An arginine, long and positively charged, sits in a loop of the target, a DUF1667 domain-containing protein from Clostridia. It shares the site with strands rich in serine and valine.

Target sequence: MTEVKELTCISCPLGCGLTVTLEGKEVVKVEGNTCPKGKAYGEKEVTDPTRIVTSSVRVKGGILPVVSVKTASDIPKGKIAECSRALKAVELQAPVQIGEVVLKNVCNTGVDMIATRNVRAKTS

The starting design is an 89-residue minibinder: SGDDDDDEEVKLYEKLSKVGKEVKKEFPDVDLEKYGINKENLGFFLFHKDEDEVEEFIQEATGKKKSLLDLSEEELKKVMRRMIKRLLQ

Structure prediction before any mutation:
Amino acid sequence: MTEVKELTCISCPLGCGLTVTLEGKEVVKVEGNTCPKGKAYGEKEVTDPTRIVTSSVRVKGGILPVVSVKTASDIPKGKIAECSRALKAVELQAPVQIGEVVLKNVCNTGVDMIATRNVRAKTS
Amino acid sequence: SGDDDDDEEVKLYEKLSKVGKEVKKEFPDVDLEKYGINKENLGFFLFHKDEDEVEEFIQEATGKKKSLLDLSEEELKKVMRRMIKRLLQ
């Protein structure tokens, strides 16, 4: 059975519109790419989509009430919602250091969530 | 002396939160909470200072090479809309 999927390449600033043709589960063609990265992205996206997940968690006693966090590397796209739910229960105590592990091995991905910003404690 | 930097960061956070609330209203049919986005943190996604991605993202969305601090509210809305759309892809 032939399927056609439309994607936007996110591997470069050009943002090429890709058309990926599959026969069953096999990628047989990628069209619309202007460089080899676009072809590779199209093949991977339809077979094994992954993402860096960015979010925030609450910070107690800080100059800001939240800190930005991200996965240290890519995780499966299907894990994003589960990861976001896991972060809702997290509250850090200021100060927070950039690079601090917020959740280890988030959602059994083998990947840590880390803080992407310092948040200093309030001085009063 | 260090206290002045804290005030500017808080003011930026407040501006981003205000603009983020306005932009979130533009996506009423999207369950942004599935992706961990809510009223309190929408604008905060722009605070990825360890990655030059924010500066590239600003240039892609606005056509300008500006820092986050220099954006007008309209430019900031463009950046936030683009961030949300990329997240949903």
């Amino acid at each position: 059975m032939t399927e056609v999927k439309e994607l936007t390449c996110i591997s470069c600033p050009l943002g090429c519109g890709l058309t990926v043709t599959l026969e069953g589960k096999e990628v047989v063609k990628v069209e619309g790419n202007t460089c080899p990265k676009g072809k590779a992205y199209g093949e991977k996206e339809v077979t094994d989509p992954t993402r860096i997940v960015t979010s925030s968690v609450r910070v107690k006693g800080g100059i800001l009430p939240v800190v930005s966090v991200k996965t240290a590397s890519d995780i499966p796209k299907g894990k994003i919602a589960e990861c976001s739910r896991a972060l809702k229960a997290v509250e850090l105590q200021a100060p927070v250091q950039i690079g601090e592990v917020v959740l280890k091995n988030v959602c059994n991905t083998g990947v840590d969530m880390i803080a992407t910003r310092n948040v200093r404690a309030k001085t009063s | 002396s260090g206290d002045d930097d804290d005030d500017e960061e808080v003011k930026l956070y407040e501006k981003l939160s205000k603009v983020g609330k306005e932009v979130k209203k533009e996506f009423p049919d999207v369950d942004l909470e599935k992706y961990g986005i809510n009223k309190e943190n929408l604008g905060f996604f722009l605070f990825h200072k360890d990655e030059d991605e924010v500066e590239e993202f600003i240039q892609e969305a606005t056509g300008k090479k500006k820092s986050l601090l220099d954006l007008s509210e309209e430019e900031l809305k463009k950046v936030m809309r683009r961030m949300i759309k990329r997240l949903l892809q």

All structures and changes in binding here are predicted, not measured. Each variant is built on the incumbent, the best design so far, and its replacements are kept only if it takes over. Target residues are labelled as such; all others are the binder's.

Q: The starting design has no reliable pose, so its contacts are unknown. Would F44M/F45N/H48G, all in helix 2, make the binder better?

A: Probably, yes. Predicted binding improves, and this variant becomes the incumbent. M44 rests against target V66. N45 lies against target S55 and hydrogen-bonds to target S56, while its backbone bonds to target T54. The G48 backbone bonds to target T116. Slimmer residues may let the helix approach the strands, though the three replacements share the credit.

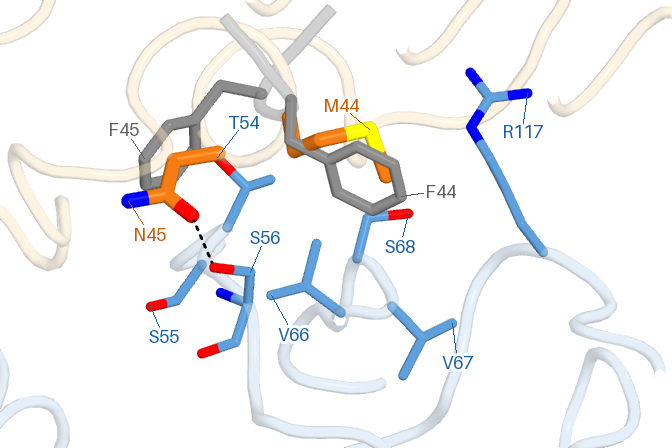
F44M/F45N near target T54, S55, S56 and V66, with old side chains gray, new ones orange and target residues blue. Each close-up shows one of several predicted models, with close polar atoms joined by dashes; the description keeps to bonds found in a majority of the models.

Q: D7, in helix 1, has no lasting contact, while M44 touches target V66 and N45 engages target T54, S55 and S56. Should D7E/M44F/N45F be avoided?

A: Yes, predicted binding drops. F44 spreads over target V66, V67 and S68, but F45 only leans on target T54, and E7 remains free. The bond from G48 and the salt bridge from D50 to target K70 disappear. A phenyl ring cannot supply asparagine's hydrogen bonds, which likely contributes.

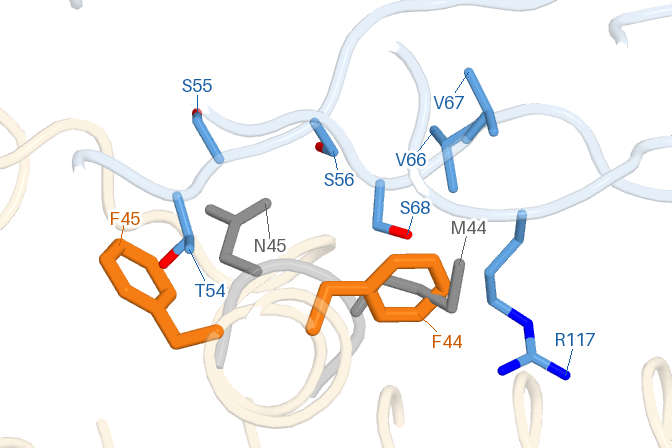
M44F/N45F beside target T54, S56, V66 and S68.

Q: Loop residue N38 grazes target S56, and nearby E40 has no regular partner. Could you kindly tell me whether N38E/E40D improves affinity?

A: Yes, predicted affinity improves, and both replacements are kept. E38 only brushes target S55 and S56, and D40 holds nothing steadily, so these contacts do not explain the gain.

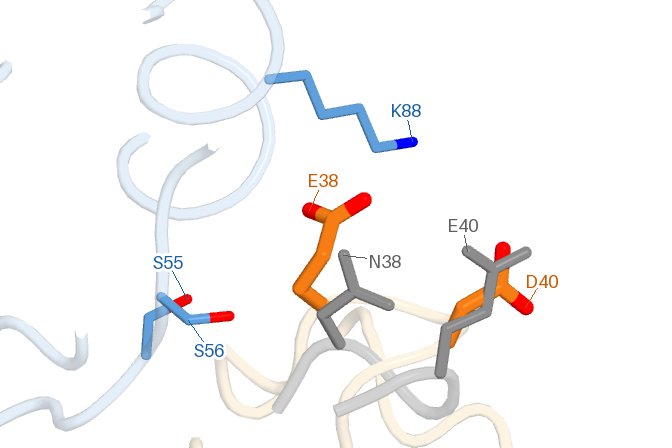
N38E/E40D with target S55, S56 and K88.

Q: In helix 3, E51 has no stable contact and E60 touches target L14; in helix 4, R86 touches target I10. Would E51W/E60D/R86V make the binder better?

A: Probably not; it looks worse in the model. W51 meets target R117, D60 meets target P13, and V86 stays on target I10. However, hydrogen bonds from N45, F47 and G48 to target S56, R117 and T116, respectively, are lost. The new packing may come at the expense of helix 2's fit.

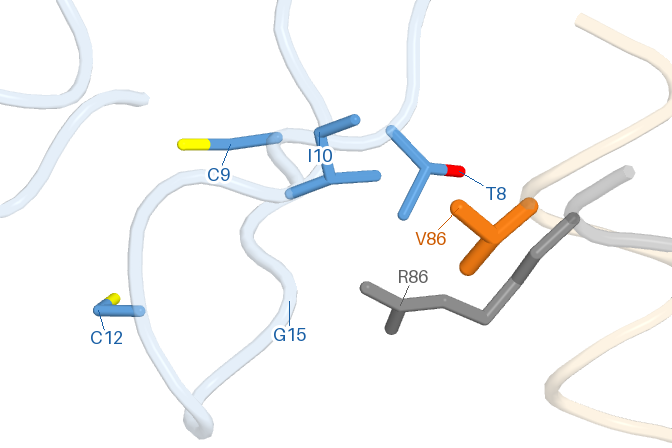
R86V near target T8, I10 and C12.

Q: Loop residue E33 makes a backbone hydrogen bond to target S84 and a salt bridge with target K88. M44 sits on target V66, and E51 is unengaged. Should E33Q/M44Y/E51Y be avoided?

A: Yes, computed binding drops sharply. Y44 reaches target V66, V67, S68 and R117, and Y51 hydrogen-bonds to that arginine, but Q33 only skims its former partners. The lost charge may matter, as may a ring at position 44, where phenylalanine also appears in a losing variant.

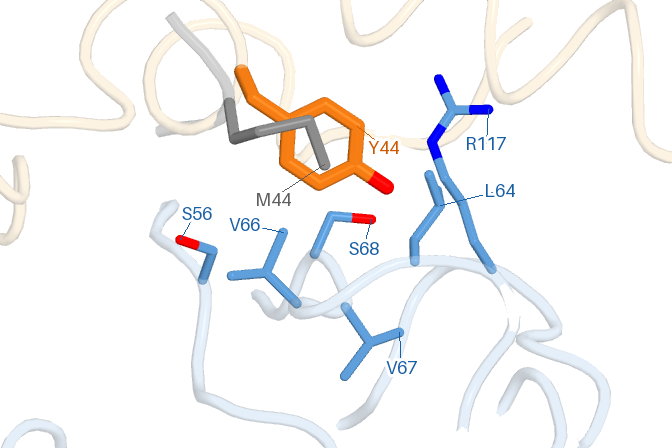
M44Y among target V66, V67, S68 and R117.

Q: D6, in helix 1, touches target I63 and pairs with target R120. N45 bonds to target T54 and S56, and loop residue K49 brushes target T54. I'd be obliged to know whether D6E/N45L/K49Q improves affinity.

A: No, predicted affinity drops. E6 preserves both contacts, but L45 rests on target T54 and S55 without hydrogen bonds. Q49 has no steady partner, and D50 loses its bridge to target K70. Leucine is close to asparagine in size, which suggests that this hydroxyl-rich strand prefers a polar partner.

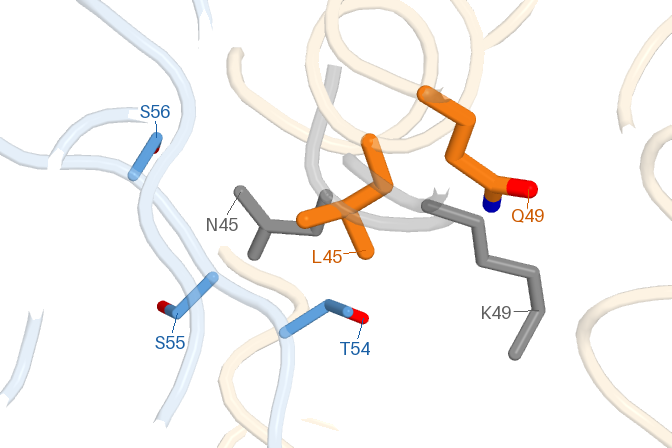
N45L/K49Q along target T54, S55 and S56.

Q: The backbone of loop residue G36 bonds to target S55, N41 in helix 2 grazes target S56 and V66, and R86 lies on target I10. Would G36Q/N41Q/R86M make the binder better?

A: Probably not; the prediction is far worse. Q36 contacts target V53 and S55, Q41 bonds to target S56, and M86 keeps target I10. Meanwhile N45 and G48 lose their bonds to target S56 and T116. Adding a side chain where glycine approaches the target may displace the neighbouring helix.

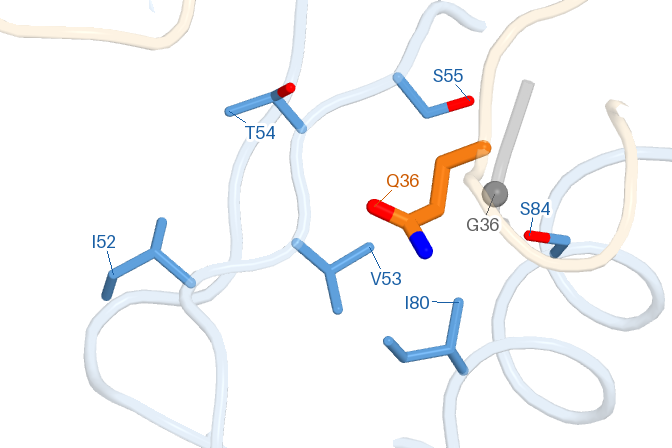
G36Q near target V53, S55 and S84.

Q: F47, in helix 2, bonds through its backbone to target R117, and R86 touches target I10. Should F47E/R86W be avoided?

A: Yes, binding is expected to fall. E47 forms a salt bridge with target R117, and W86 contacts target I10 and R51. Yet N45 lets go of target S55 and S56, and G48 of target T116. Matching the arginine's charge apparently does not repay those losses.

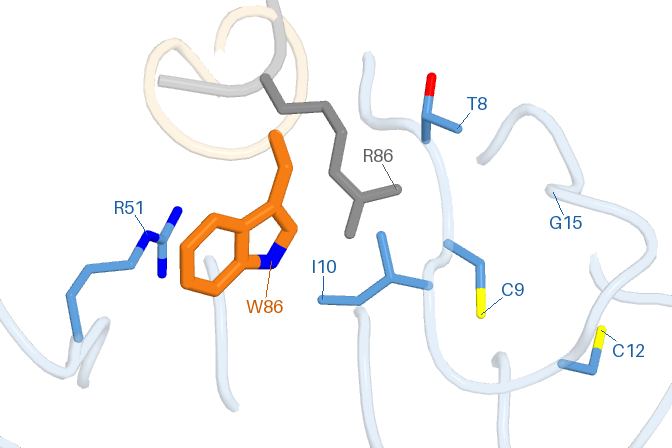
R86W beside target I10 and R51.

Q: E9, in helix 1, skims target I63, L64 and N118. F47 has its backbone bond to target R117, and M83, in helix 4, has no settled contact. Could you please tell me whether E9D/F47M/M83Y improves affinity?

A: Yes, predicted affinity improves greatly, making this the incumbent. M47 lies against target R117, and its backbone bonds to target S68, T116 and R117. Y83 hydrogen-bonds to target T54, while D9 remains peripheral. K34 and Y35 settle on target A81 and I80, although E33 loses its salt bridge and G36 and G48 lose their earlier bonds. Flexible methionine may let the backbone seat more closely, and tyrosine adds a hydroxyl, but their effects cannot be separated.

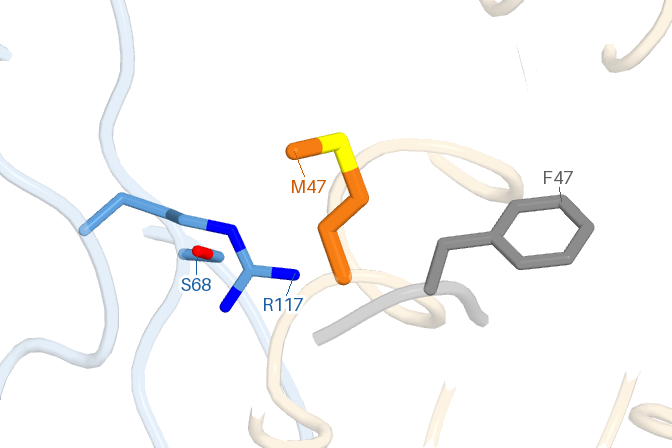
F47M with target S68 and R117.

Q: D6 engages target I63 and R120, loop residue Y35 rests on target I80, and M47 holds target S68, T116 and R117. Would D6I/Y35W/M47W make the binder better?

A: Probably not; modelled binding looks much worse. I6 loses both partners, while W35 keeps target I80. W47 touches target L64 and R117 but lacks the backbone bonds, and K49 loses its own bond to target R117. Excess bulk at 47 and the missing acid at 6 are both plausible causes.

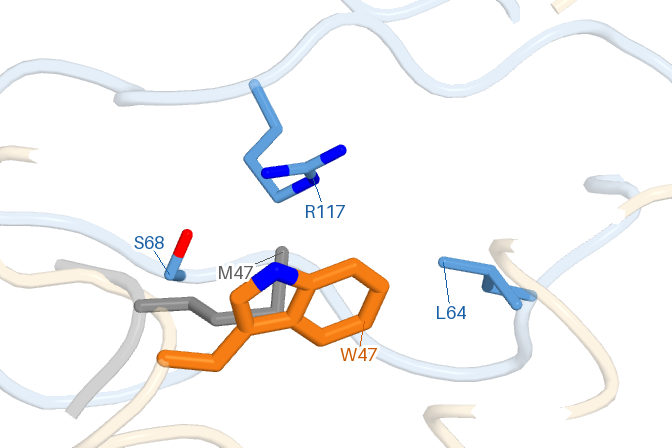
M47W near target L64, S68 and R117.

Q: In the loops, E33 now just brushes target S84, the K49 backbone bonds to target R117, and D50 pairs with target K70. Should E33Q/K49M/D50L be avoided?

A: Yes, predicted binding falls steeply. Q33 is unengaged, M49 merely grazes target T54, and L50 touches target K70 with no charge to offer it. N45 also loses its bonds to target S56. Hydrophobic residues at 49 and 50 seem poorly suited to this charged patch.

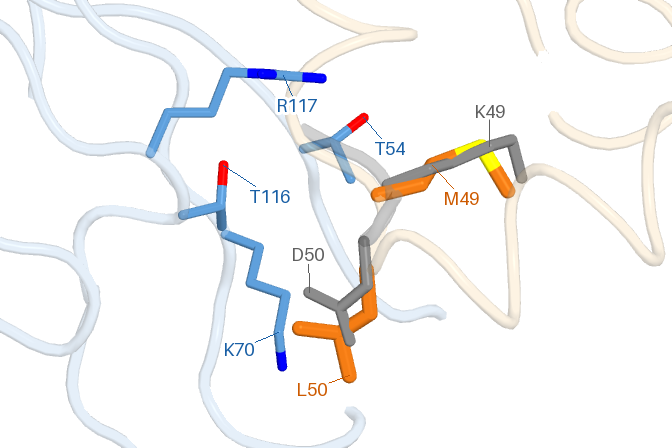
D50L/K49M with target T54, K70 and R117.

Q: N45 bonds to target S56 and K49 to target R117, while G48 lightly touches target T54, S55, S68, V69, K70 and T116. I'd be grateful to learn whether N45L/G48D/K49L improves affinity.

A: No, computed affinity drops a long way. D48 hydrogen-bonds to target S68 and T116, but M47 loses its bond to that serine. L45 retains only target S55, and L49 has no lasting contact. Position 48 is closely surrounded, so a side chain there may compete with the backbone for room.

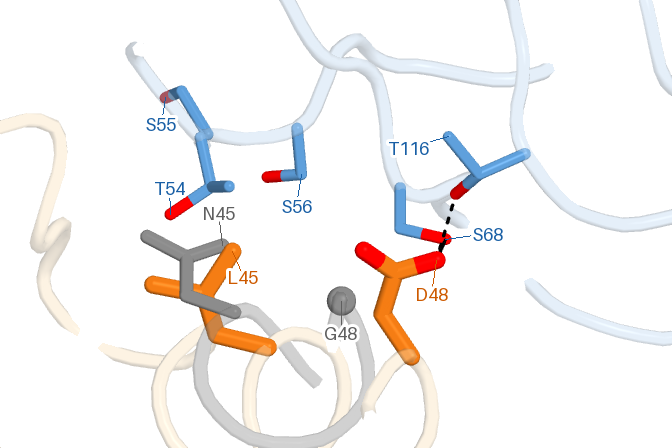
G48D/N45L near target S55, S56, S68 and T116, with the old binder overlaid on the new pose.

Q: D6 and D50 pair with target R120 and K70, respectively, and Y13, in helix 1, covers target L64, P65 and V66. Would D6R/Y13I/D50A make the binder better?

A: Probably not; it is predicted to be far worse. No dependable pose emerges, so new contacts cannot be read. Placing a positive charge near an arginine, removing a second acid and shrinking a hydrophobic contact could each contribute.

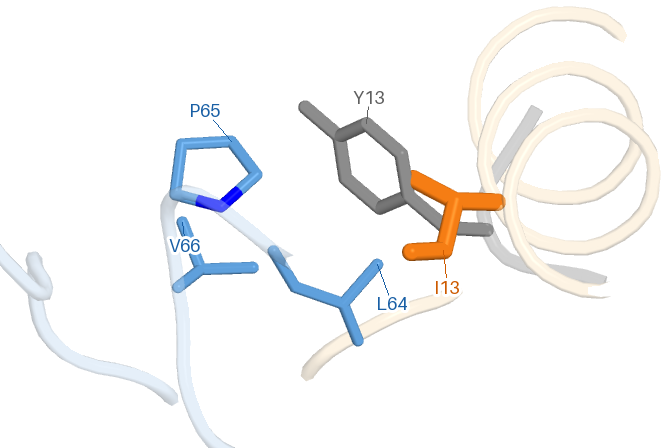
Y13I near target L64, P65 and V66, with the variant overlaid on the earlier design's pose.

Q: In the incumbent, E38 forms a salt bridge with target K88, N45 bonds to target S56, and K49 bonds to target R117. Should E38R/N45Q/K49R be avoided?

A: Yes, modelled binding drops heavily. R38 bonds to target S55 and S56 and touches target K88, but the salt bridge is gone. Q45 bonds to target T54 instead, which R49 only brushes, and M47 loses its bonds to target S68 and T116. Besides the charge reversal, the longer amide at 45 may put the helix out of register.

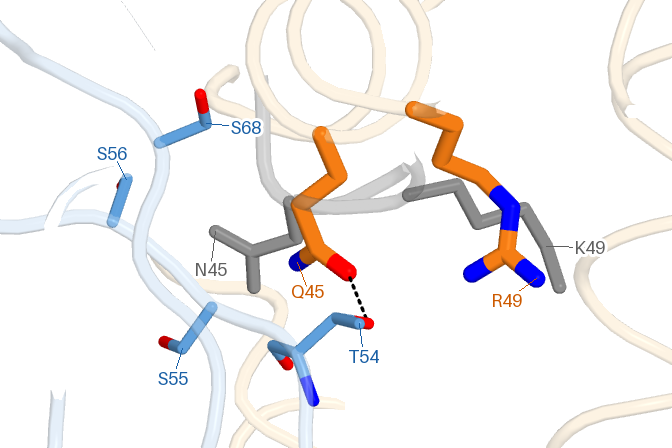
N45Q/K49R beside target T54, S55 and S56.

Q: Loop residue K34 touches target A81 and makes a backbone bond to target S84, while N45 engages target S55 and S56. Would you be so kind as to say whether K34L/N45L improves affinity?

A: No, expected affinity is much lower. L34 preserves both contacts, whereas L45 keeps only target S55. Y35 leaves target I80, and M47 loses its bonds to target S68 and T116. The missing asparagine is the likelier cause, though it is not tested alone.

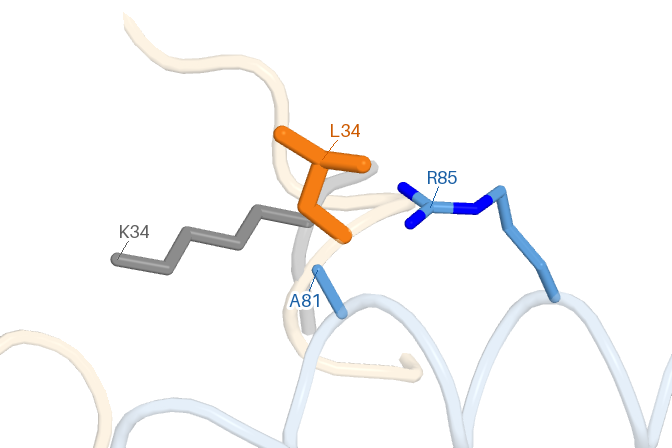
K34L beside target A81 and R85.

Q: Y35 lies against target I80, and E60 now rests on target P13. Would Y35N/E60M make the binder better?

A: Probably not; predicted binding is far weaker. M60 stays on target P13, but N35 only skims target T54 and S84. E38 loses its bridge to target K88, and N45 its bonds to target S56. Tyrosine's fit against the isoleucine may steady the loop and the helix that follows.

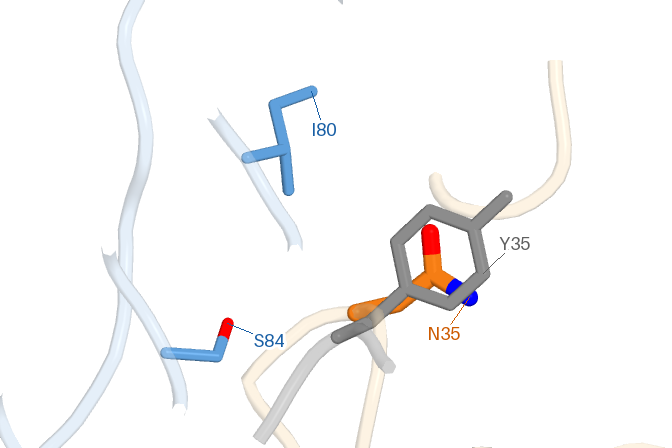
Y35N near target I80 and S84.

Q: N45 holds target S55 and S56, and G48 sits lightly against its neighbours, including target S68 and T116. Should N45I/G48D be avoided?

A: Yes, computed binding drops greatly. I45 touches target T54 and S55 without hydrogen bonds. D48 contacts target S68 and forms a salt bridge with target R117, but M47 loses its bond to target S68. As with F47E, pairing with this arginine seems not to offset disrupted bonds along helix 2.

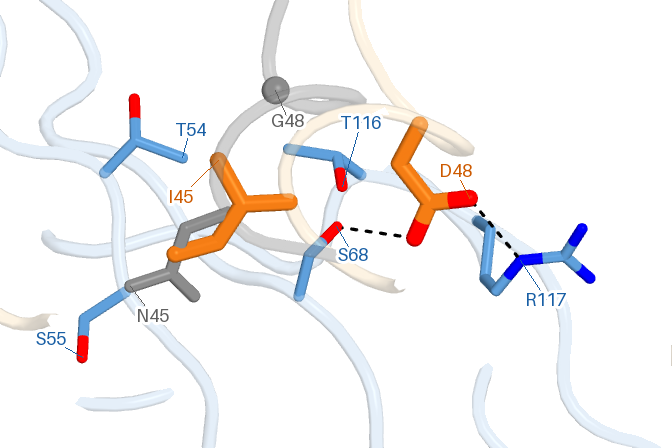
G48D/N45I near target T54, S55, S68 and R117, with the old binder overlaid on the new pose.

The best design overall carries E9D/N38E/E40D/F44M/F45N/F47M/H48G/M83Y. It has a confidently modelled interface and is predicted to bind far better than the start.

Final sequence: SGDDDDDEDVKLYEKLSKVGKEVKKEFPDVDLEKYGIEKDNLGMNLMGKDEDEVEEFIQEATGKKKSLLDLSEEELKKVMRRYIKRLLQ

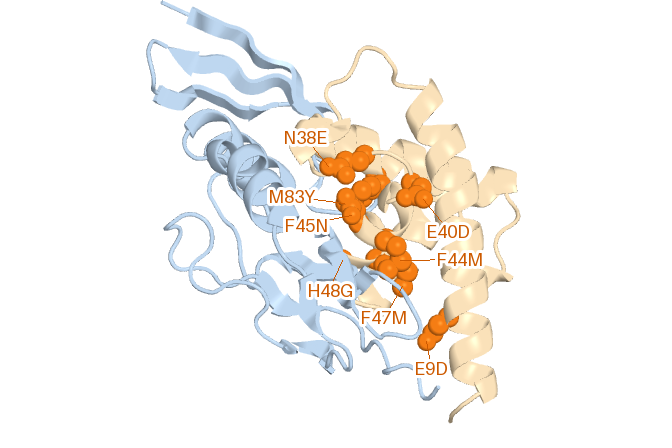
The whole final complex, with the target pale blue, the binder pale orange and side chains that differ from the start as orange spheres.

The predictions favor a binder that seats helix 2 closely on this target, although every lesson comes from grouped replacements. They favor methionine at 44 against target V66 and V67, a short amide at 45 for target S56, methionine at 47 with its backbone bonded to target S68, T116 and R117, and glycine at 48.

Around that core, they favor acids at 6, 38 and 50, facing target R120, K88 and K70, respectively. Tyrosine suits 13 against target L64 to V66, 35 against target I80, and 83 beside target T54. The favored design also retains K49, whose backbone bonds to target R117, and R86 on target I10.

The predictions argue against aromatic rings at 44, hydrophobic or longer residues at 45, tryptophan at 47, side chains added at 36 or 48, and removal of the paired acids. In these models, a new contact rarely pays if it costs the hydrogen bonds of helix 2.